# Fitting a minibinder to a MarR-type domain from Microlunatus

An aspartate sits on a helix in the middle of this site, with leucines and a methionine nearby and arginines farther out. It belongs to our target, an HTH marR-type domain-containing protein from Microlunatus, and facing it is a 79-residue minibinder. Every structure and outcome here is a computed prediction, and nothing has been measured experimentally.

Target sequence: MTDEEPAGCDINHPLITLTGLLIEAESALLARINSTLRSAGIATDAFEVLLRLSRSPGGRLRMSALSRQLTITTGGATRMMERLERDGLVRRVPGTADRRVVFAEVTETGRLELQRVIEVHVRDLIDVFTVRLEPDEVAALERGLRALRDSLTPADPAEDDPPE

Starting binder: GFLKDILEDFVDYVEENYGFGDDFDEDFLKDLVEEVEEFEEENDDPDDDEVLDFINDAFDDGGSFFALHIFRSFLYLNR

The predicted pose of the binder on its target:
């Protein structure tokens, strides 16, 4: 009976290689996304906030949820929102159920800006992924990345808007 | 120290791979290198976790979360 030995219990272990490839590919992808967004005239921070808010119910998130999703402090999220508010893309609003809770909300201007940029962004992602990978490879990558994220990331008790 | 040197390399990496601008403020990043050096001098040989906390706080105060994300990935690849 022959056990399948793992390839390399050493510095050449294929999972070490896979880990490096994952990190290097992510870095290259982010540089390309940044370049595309800069050419479209929007900072990556602004685009990411607009996208997260627009994907959330009502076009808004608690400030605490936003800071968690962006992996920054609540103070950092506040300063970032102040910058984006000056551009008219977002606003802060009090919660309906608890007015001490502060929400970040996308404005009409912010939605239009996202709409303008999202088409070039998606076109670029199609070029990145579907030109280089077969459809079943993209699907397998998504499944693998979702499994890793779900198992390695602690459950996040993010709160949505309270019911009206 | 070690994290200051990595941060210096990060500034070069950003210039080459992203360019400076709204997401990567050149003055902020170069000032941060000097601030880390000052922090290390003023705080009796701080360990790497203390220096990293200082860097993270600086990004929260004046940087971008995209830049912080790229720095964290860079740090992992270069430790």
């Amino acid at each position: 009976m022959t056990d399948e030995e793992p390839a390399g219990c050493d510095i050449n272990h294929p999972l070490i290689t896979l880990t490096g490839l994952l990190i290097e590919a992510e870095s290259a992808l982010l540089a390309r996304i940044n370049s595309t967004l800069r050419s479209a005239g929007i900072a990556t921070d602004a685009f990411e906030v607009l996208l997260r808010l627009s994907r959330s119910p009502g076009g808004r998130l608690r400030m605490s949820a936003l800071s968690r999703q962006l992996t920054i402090t609540t103070g950092g999220a506040t300063r970032m929102m102040e910058r984006l508010e000056r551009d008219g893309l977002v606003r802060r609003v009090p919660g309906t159920a608890d007015r001490r809770v502060v929400f970040a909300e996308v404005t009409e201007t912010g939605r239009l800006e996202l709409q303008r940029v999202i088409e070039v962004h998606v076109r670029d992602l199609i070029d990145v992924f579907t030109v280089r990978l077969e459809p079943d490879e993209v699907a397998a990558l998504e499944r693998g990345l979702r499994a890793l994220r779900d198992s390695l990331t602690p459950a996040d008790p993010a709160e949505d808007d309270p019911p009206e | 120290g070690f994290l200051k040197d990595i941060l210096e390399d990060f500034v070069d990496y950003v210039e080459e791979n992203y360019g400076f601008g709204d997401d990567f403020d050149e003055d902020f990043l170069k000032d941060l290198v000097e601030e880390v050096e000052e922090f290390e001098e003023e705080n009796d040989d701080p360990d790497d976790d203390e220096v990293l906390d200082f860097i993270n706080d600086a990004f929260d105060d004046g940087g971008s979360f995209f830049a912080l994300h790229i720095f964290r990935s860079f740090l992992y690849l270069n430790r």

Each design changes the running best, initially this starting binder, and is compared with it.

## D61Y+G63E+F65N

The binder's Phe65, on helix 4, lies against target Asp45, Glu48, Leu70, Ile72 and Met80. Asp61 hydrogen-bonds through its backbone to target Arg79, and Gly63 grazes target Arg83. Would D61Y+G63E+F65N be a gain or a loss for predicted binding?

A loss, with no reliable placement on the target. Polar asparagine may suit that largely hydrophobic patch poorly, but any of the three changes could be responsible.

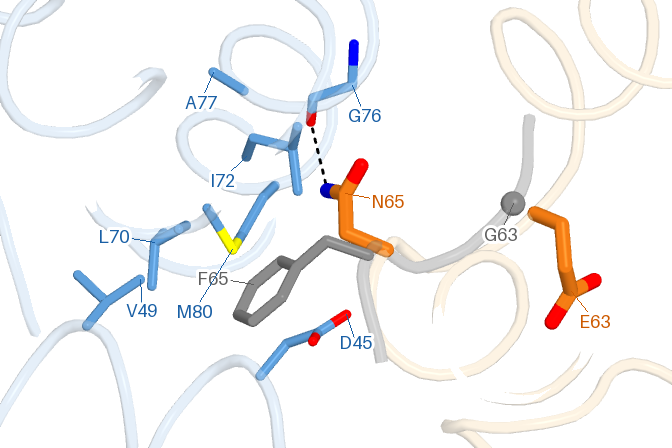
F65N and G63E near target Asp45, Leu70, Ile72 and Met80, with old side chains gray, new ones orange and target residues blue. Dashes in these pictures mark polar contacts in a single prediction; the discussion ignores those that don't recur across predictions.

## Y18F

Tyr18, in a binder loop, rests against target Ala31 and Asn34, its backbone bonded to target Arg38. Does Y18F favour or disfavour modelled binding?

It does neither, and the running best stands. Phenylalanine keeps those contacts, suggesting that the hydroxyl adds little here.

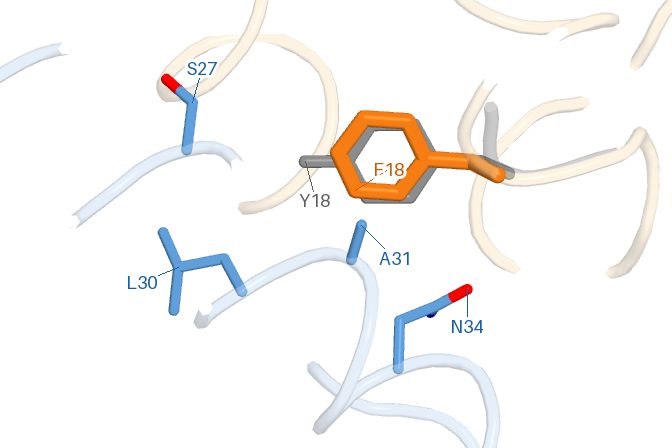
Y18F beside target Ala31 and Asn34.

## F24T+Y76I

The binder's loop residue Phe24 brushes target Asn34, while Tyr76 on helix 4 covers target Ile23. Is F24T+Y76I expected to enhance or reduce affinity?

It is expected to reduce it, and the binding mode becomes uncertain. Losing Phe24 might loosen the binder's own fold, or β-branched isoleucine might sit poorly in the helix.

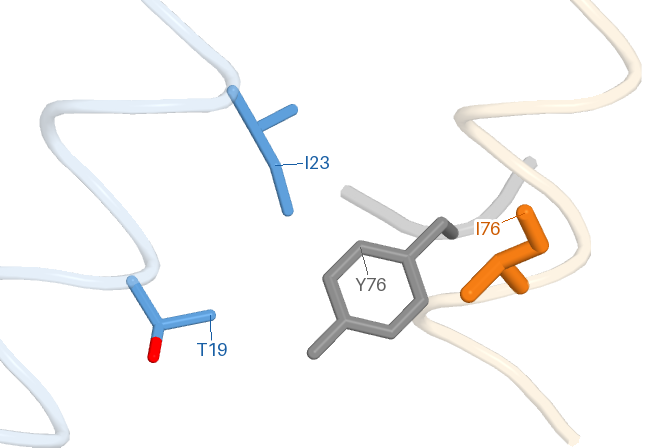
Y76I near target Thr19 and Ile23, with the variant laid onto the earlier design's pose.

## D60N

Asp60, on binder helix 3, touches and hydrogen-bonds to target Thr73. With D60N, does predicted binding drop?

No, it climbs, and this becomes the running best. Asn60 bonds to the backbone of target Thr73, and the backbones of binder Gly62 and Gly63 reach target Arg83, although Phe65 loses its backbone bond to target Asp45. An amide can donate hydrogen bonds where a carboxylate cannot, which may help this segment settle.

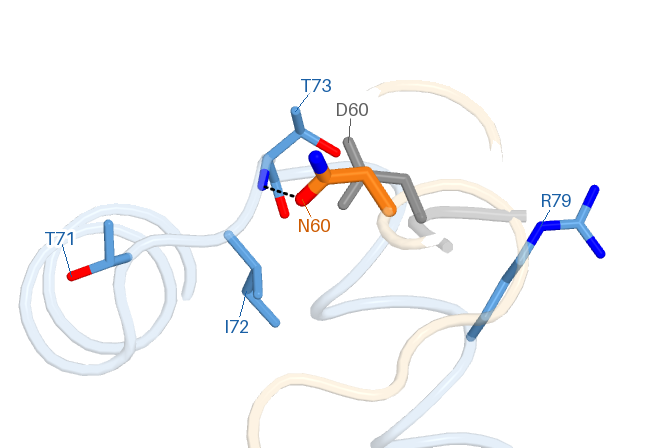
D60N beside target Ile72, Thr73 and Arg79.

## D22E+F65L

The binder's loop residue Asp22 only skims target Ala43, while Phe65 occupies the patch around target Leu70 and Met80. Is D22E+F65L a predicted gain or loss?

A large loss, leaving no dependable model of the complex. Both changes look conservative, and this design cannot tell us whether one or both do the harm.

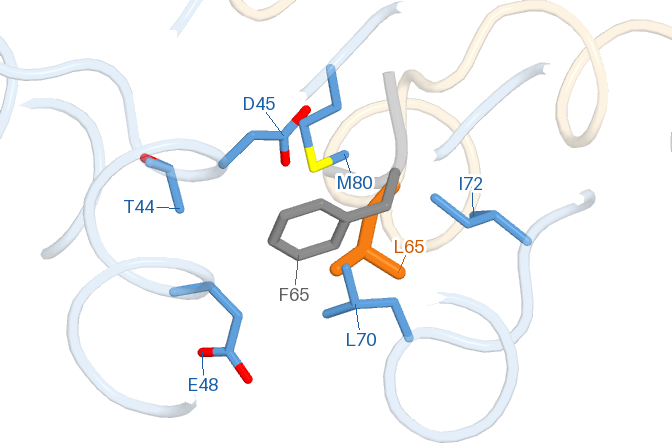
F65L near target Asp45, Leu70, Ile72 and Met80.

## Y76L

The binder's Tyr76 leans on target Ile23. Does Y76L favour binding in the model, or disfavour it?

Neither, so tyrosine stays. Leucine makes the same contact, and an aliphatic partner like isoleucine apparently does not require an aromatic ring.

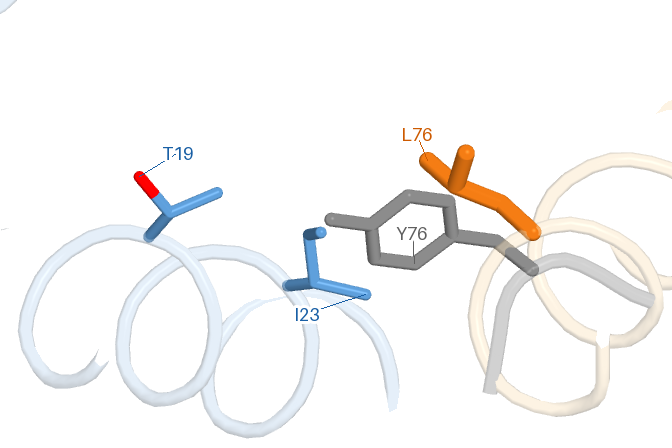
Y76L beside target Thr19 and Ile23.

## Y13F+G19E+F65L

Tyr13, on binder helix 1, has no lasting target contact. Loop residue Gly19 just reaches target Arg38, and Phe65 still fills its patch. Should we expect Y13F+G19E+F65L to raise or lower affinity?

We should expect it to rise, and all three changes carry forward. Glu19 forms a salt bridge with target Arg38. Leu65 touches target Leu70 and Met80 and restores the backbone bond to Asp45. Binder Asp61 gains a bond to target Thr73, while Asn60 and Tyr18 give up contacts. The salt bridge is a plausible cause, though not isolated. Since leucine is tolerated here, suspicion for the earlier loss shifts toward D22E.

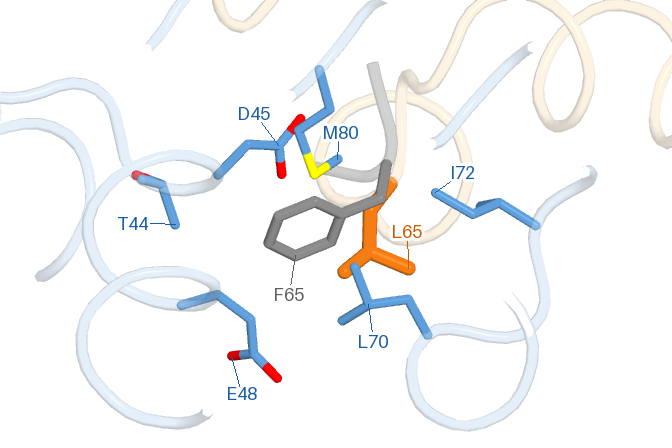
F65L among target Asp45, Glu48, Leu70 and Met80.

## D22Q+L77F

The binder's Asp22 lightly touches target Ala43 and Arg83, and Leu77 on helix 4 meets target Ile23. Does modelled binding fall with D22Q+L77F?

Yes, steeply, and no convincing placement emerges. Both replacements of Asp22 have now accompanied large losses, hinting that its short acidic side chain matters. Phenylalanine could also crowd the target helix.

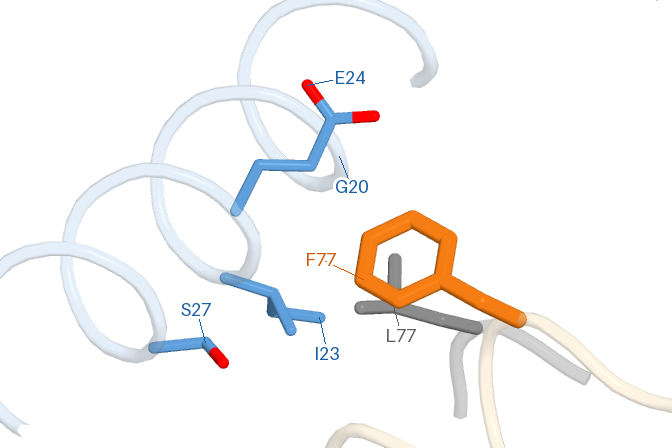
L77F near target Gly20, Ile23, Glu24 and Ser27.

## G62H

Gly62, at the end of binder helix 3, offers a backbone hydrogen bond to target Arg83. Would G62H bring a gain or a loss in computed binding?

A gain, and it joins the running best. His62 makes the same bond and no new one, so the contacts do not explain the result. Replacing flexible glycine may steady the backbone.

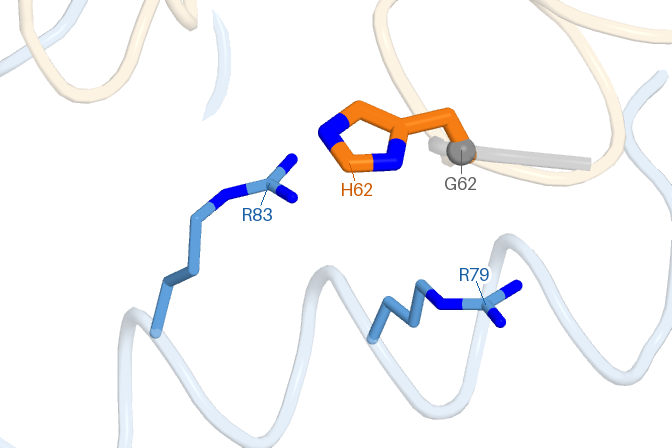
G62H beside target Arg79 and Arg83.

## H69R+I70V

On binder helix 4, His69 hydrogen-bonds to target Glu26, and both it and Ile70 touch target Leu30. Is predicted binding favoured or disfavoured by H69R+I70V?

It is favoured, and both changes are kept. Arg69 forms a salt bridge with target Glu48, despite the like charge of nearby Arg52. Val70 hardly reaches target Leu30, binder Leu65 loses some packing, and Tyr18 gains a bond to the backbone of target Ala31. A long cation plausibly suits these acidic surroundings, but the credit belongs to the pair.

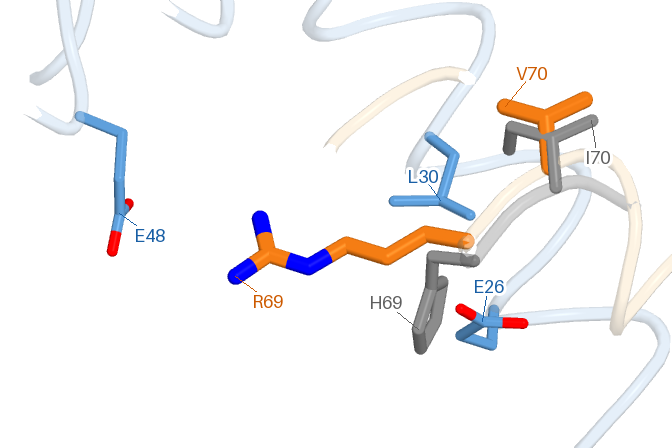
H69R and I70V near target Glu26, Leu30 and Glu48.

## N60S+D61E+L65Y

The binder's Asn60 contacts target Ile72 and Thr73, Asp61 bonds to target Thr73, Gly76 and Arg79, and Leu65 lies against target Glu48 and Leu70. Is N60S+D61E+L65Y expected to enhance or reduce affinity?

Neither is expected, and the running best stands. Glu61 adds a salt bridge with target Arg79, and binder Arg69 one with target Glu26, but backbone-to-backbone bonds to target Thr73 and Gly76 disappear. Tyr65 does what leucine did. The gains and losses may simply cancel.

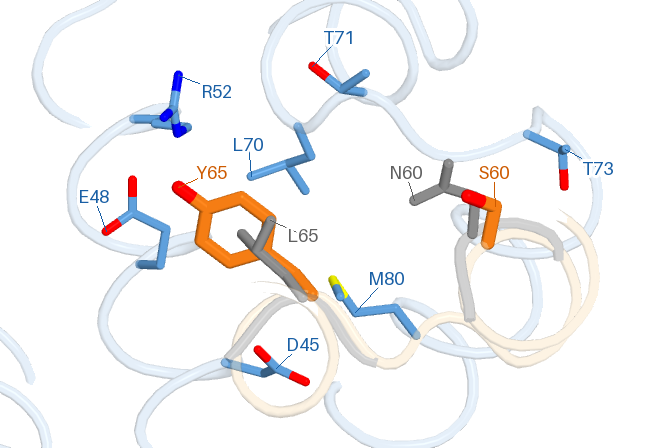
L65Y and N60S near target Glu48, Leu70 and Thr73.

## F66Y

Phe66, on binder helix 4, nestles among target Leu30, Asn34 and Thr44, its backbone bonded to Asp45. Add a hydroxyl with F66Y, and does predicted binding drop?

Yes, it drops sharply. Tyr66 keeps those contacts and even bonds to the backbone of target Leu30, while binder Tyr18 loses its bond to target Ala31. The pocket probably accommodates a hydroxyl poorly, with the cost of crowding it or stripping away its water outweighing the new bond.

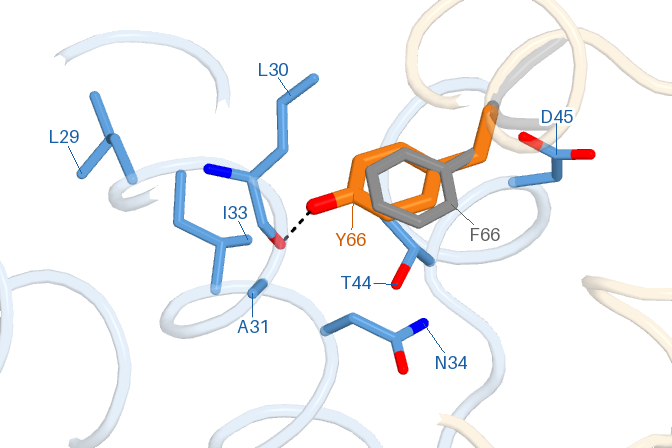
F66Y among target Leu30, Ala31, Asn34 and Thr44.

## S73H

Ser73, on binder helix 4, hydrogen-bonds to target Glu26. Is S73H a gain or a loss in the model?

A loss. Histidine keeps the bond and adds contact with target Ile23 and Glu26, so the contacts alone give no explanation. A small side chain may simply fit better between these helices.

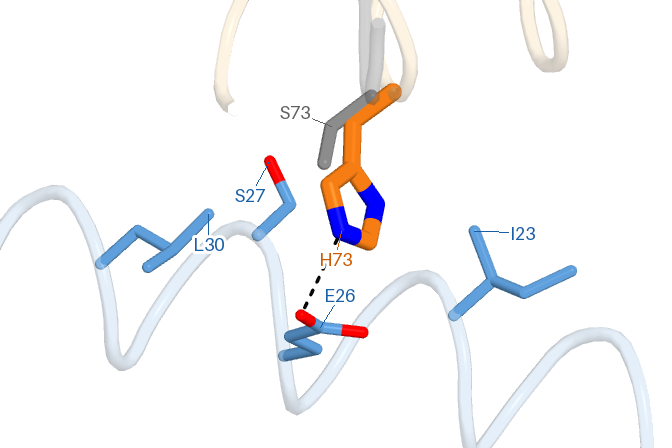
S73H beside target Ile23 and Glu26.

## N60E+V70R

The binder's Asn60 sits against target Ile72 and Thr73, while Val70 scarcely meets target Leu30. Does N60E+V70R favour or disfavour computed binding?

It strongly disfavours it. Glu60 bonds to target Thr73 and Arg70 pairs with target Glu26, but the binder shifts. Its Asp61 loses bonds to target Thr73 and Gly76, and its Ser73 lets go of Glu26. The longer, charged side chains may win their contacts at the expense of the overall fit.

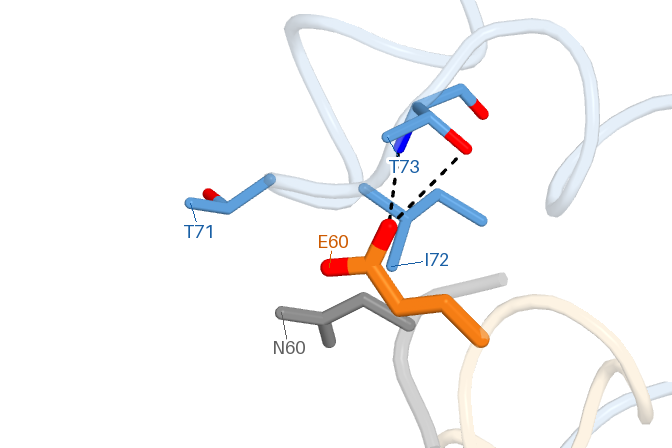
N60E beside target Thr71, Ile72 and Thr73.

## L65P

The binder's Leu65 touches target Glu48 and Leu70 and makes a backbone bond to Asp45. Should L65P strengthen or weaken predicted affinity?

It does neither, and leucine stays. Proline has no backbone NH to donate, so that bond goes, but its ring meets target Asp45, Ile72 and Met80. Proline is often tolerated near the start of a helix, and the new packing may compensate.

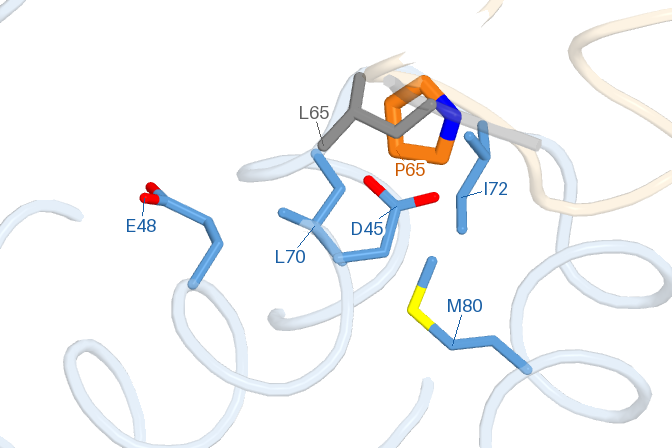
L65P near target Asp45, Ile72 and Met80.

## G63Y+F66Y

The binder's loop residue Gly63 bonds through its backbone to target Arg83, and Phe66 fills the pocket beside target Leu30. With G63Y+F66Y, does modelled binding decline?

Yes, greatly, and the binder cannot be placed with confidence. F66Y alone was already costly, so we learn only that Tyr63 does not rescue it.

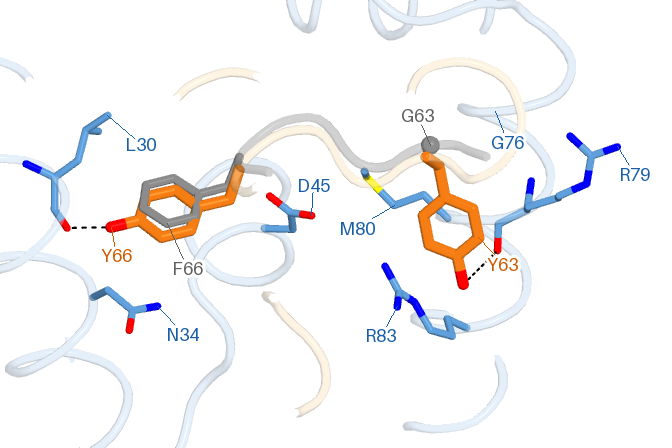
F66Y and G63Y near target Leu30, Asn34, Met80 and Arg83.

## I6A+Y76L

Ile6, on binder helix 1, makes no persistent target contact, and Tyr76 rests on target Ile23. Would I6A+Y76L be a predicted gain or loss?

A gain, and both changes enter the running best. Ala6 stays clear of the target and Leu76 still meets Ile23, so the contacts offer no reason. Y76L alone was neutral in an earlier background, which hints at an effect of Ala6 on the binder's fold without establishing one.

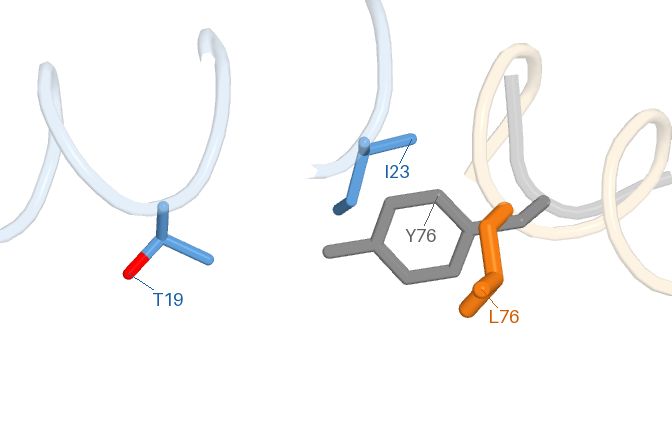
Y76L beside target Thr19 and Ile23.

## G63Y+L76H

The binder's Gly63 holds its backbone bond to target Arg83, and Leu76 covers target Ile23. Does G63Y+L76H favour or disfavour predicted binding?

It disfavours it heavily. Tyr63 reaches into the patch around target Leu70, Ile72 and Met80, and His76 still touches Ile23. Elsewhere, binder Tyr18, Asp22 and Asp23 lose interactions with target Ala31, Arg86 and Thr44, respectively. The inserted ring may wedge the partners apart, or histidine may be too polar for its neighbour.

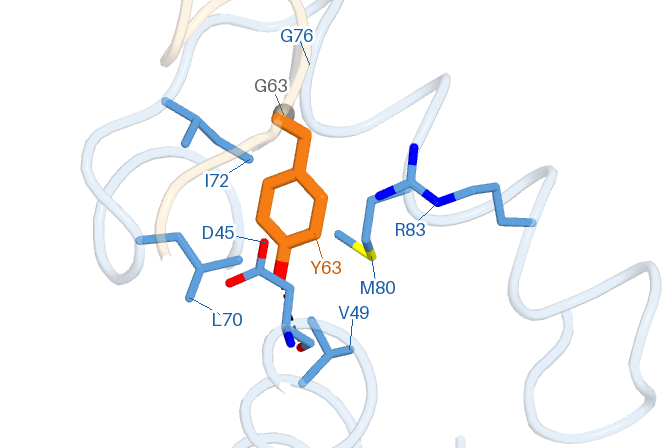
G63Y among target Asp45, Leu70, Ile72, Met80 and Arg83.

## What this target asks of a binder

The overall best design carries I6A+Y13F+G19E+D60N+G62H+F65L+H69R+I70V+Y76L. Its interface is confidently modelled, and it is predicted to bind far better than the start.

Final binder: GFLKDALEDFVDFVEENYEFGDDFDEDFLKDLVEEVEEFEEENDDPDDDEVLDFINDAFNDHGSLFALRVFRSFLLLNR

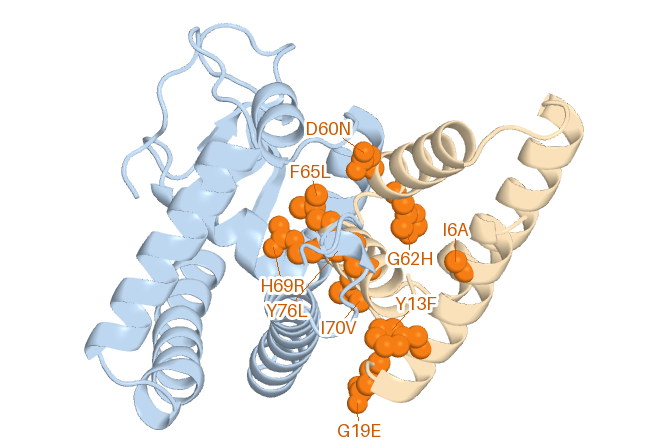
The whole final complex, with the target pale blue, the binder pale orange and side chains that differ from the start as orange spheres.

The predictions favour a hydrophobic anchor on binder helix 4: Phe66 against target Leu30, Asn34 and Thr44, supported by Leu76 and Leu77 over target Ile23. Binder position 65 is more forgiving, accepting leucine, phenylalanine, tyrosine or proline. Small, polar Ser73 suits target Glu26. Arg69 arrived in an improved design, but its salt bridges vary between models, and in the final one it simply lies against target Leu30.

Around this anchor, the models favour an aromatic ring at binder position 18 and acidic loop residues, with Glu19 facing target Arg38 and Asp22 facing target Arg86. Binder Asp23, never varied, bonds to target Asn34 and Thr44. Binder Asn60, Asp61, His62 and Gly63 hold target Thr73, Gly76, Arg79 and Arg83 largely through the backbone.

The clearest things to avoid in the binder are tyrosine at 66 and histidine at 73. Replacing Asp22, enlarging Gly63 and introducing Glu60 with Arg70 also look risky, though these were tested only in combinations. Against this target, an extra contact is no guarantee of stronger predicted binding.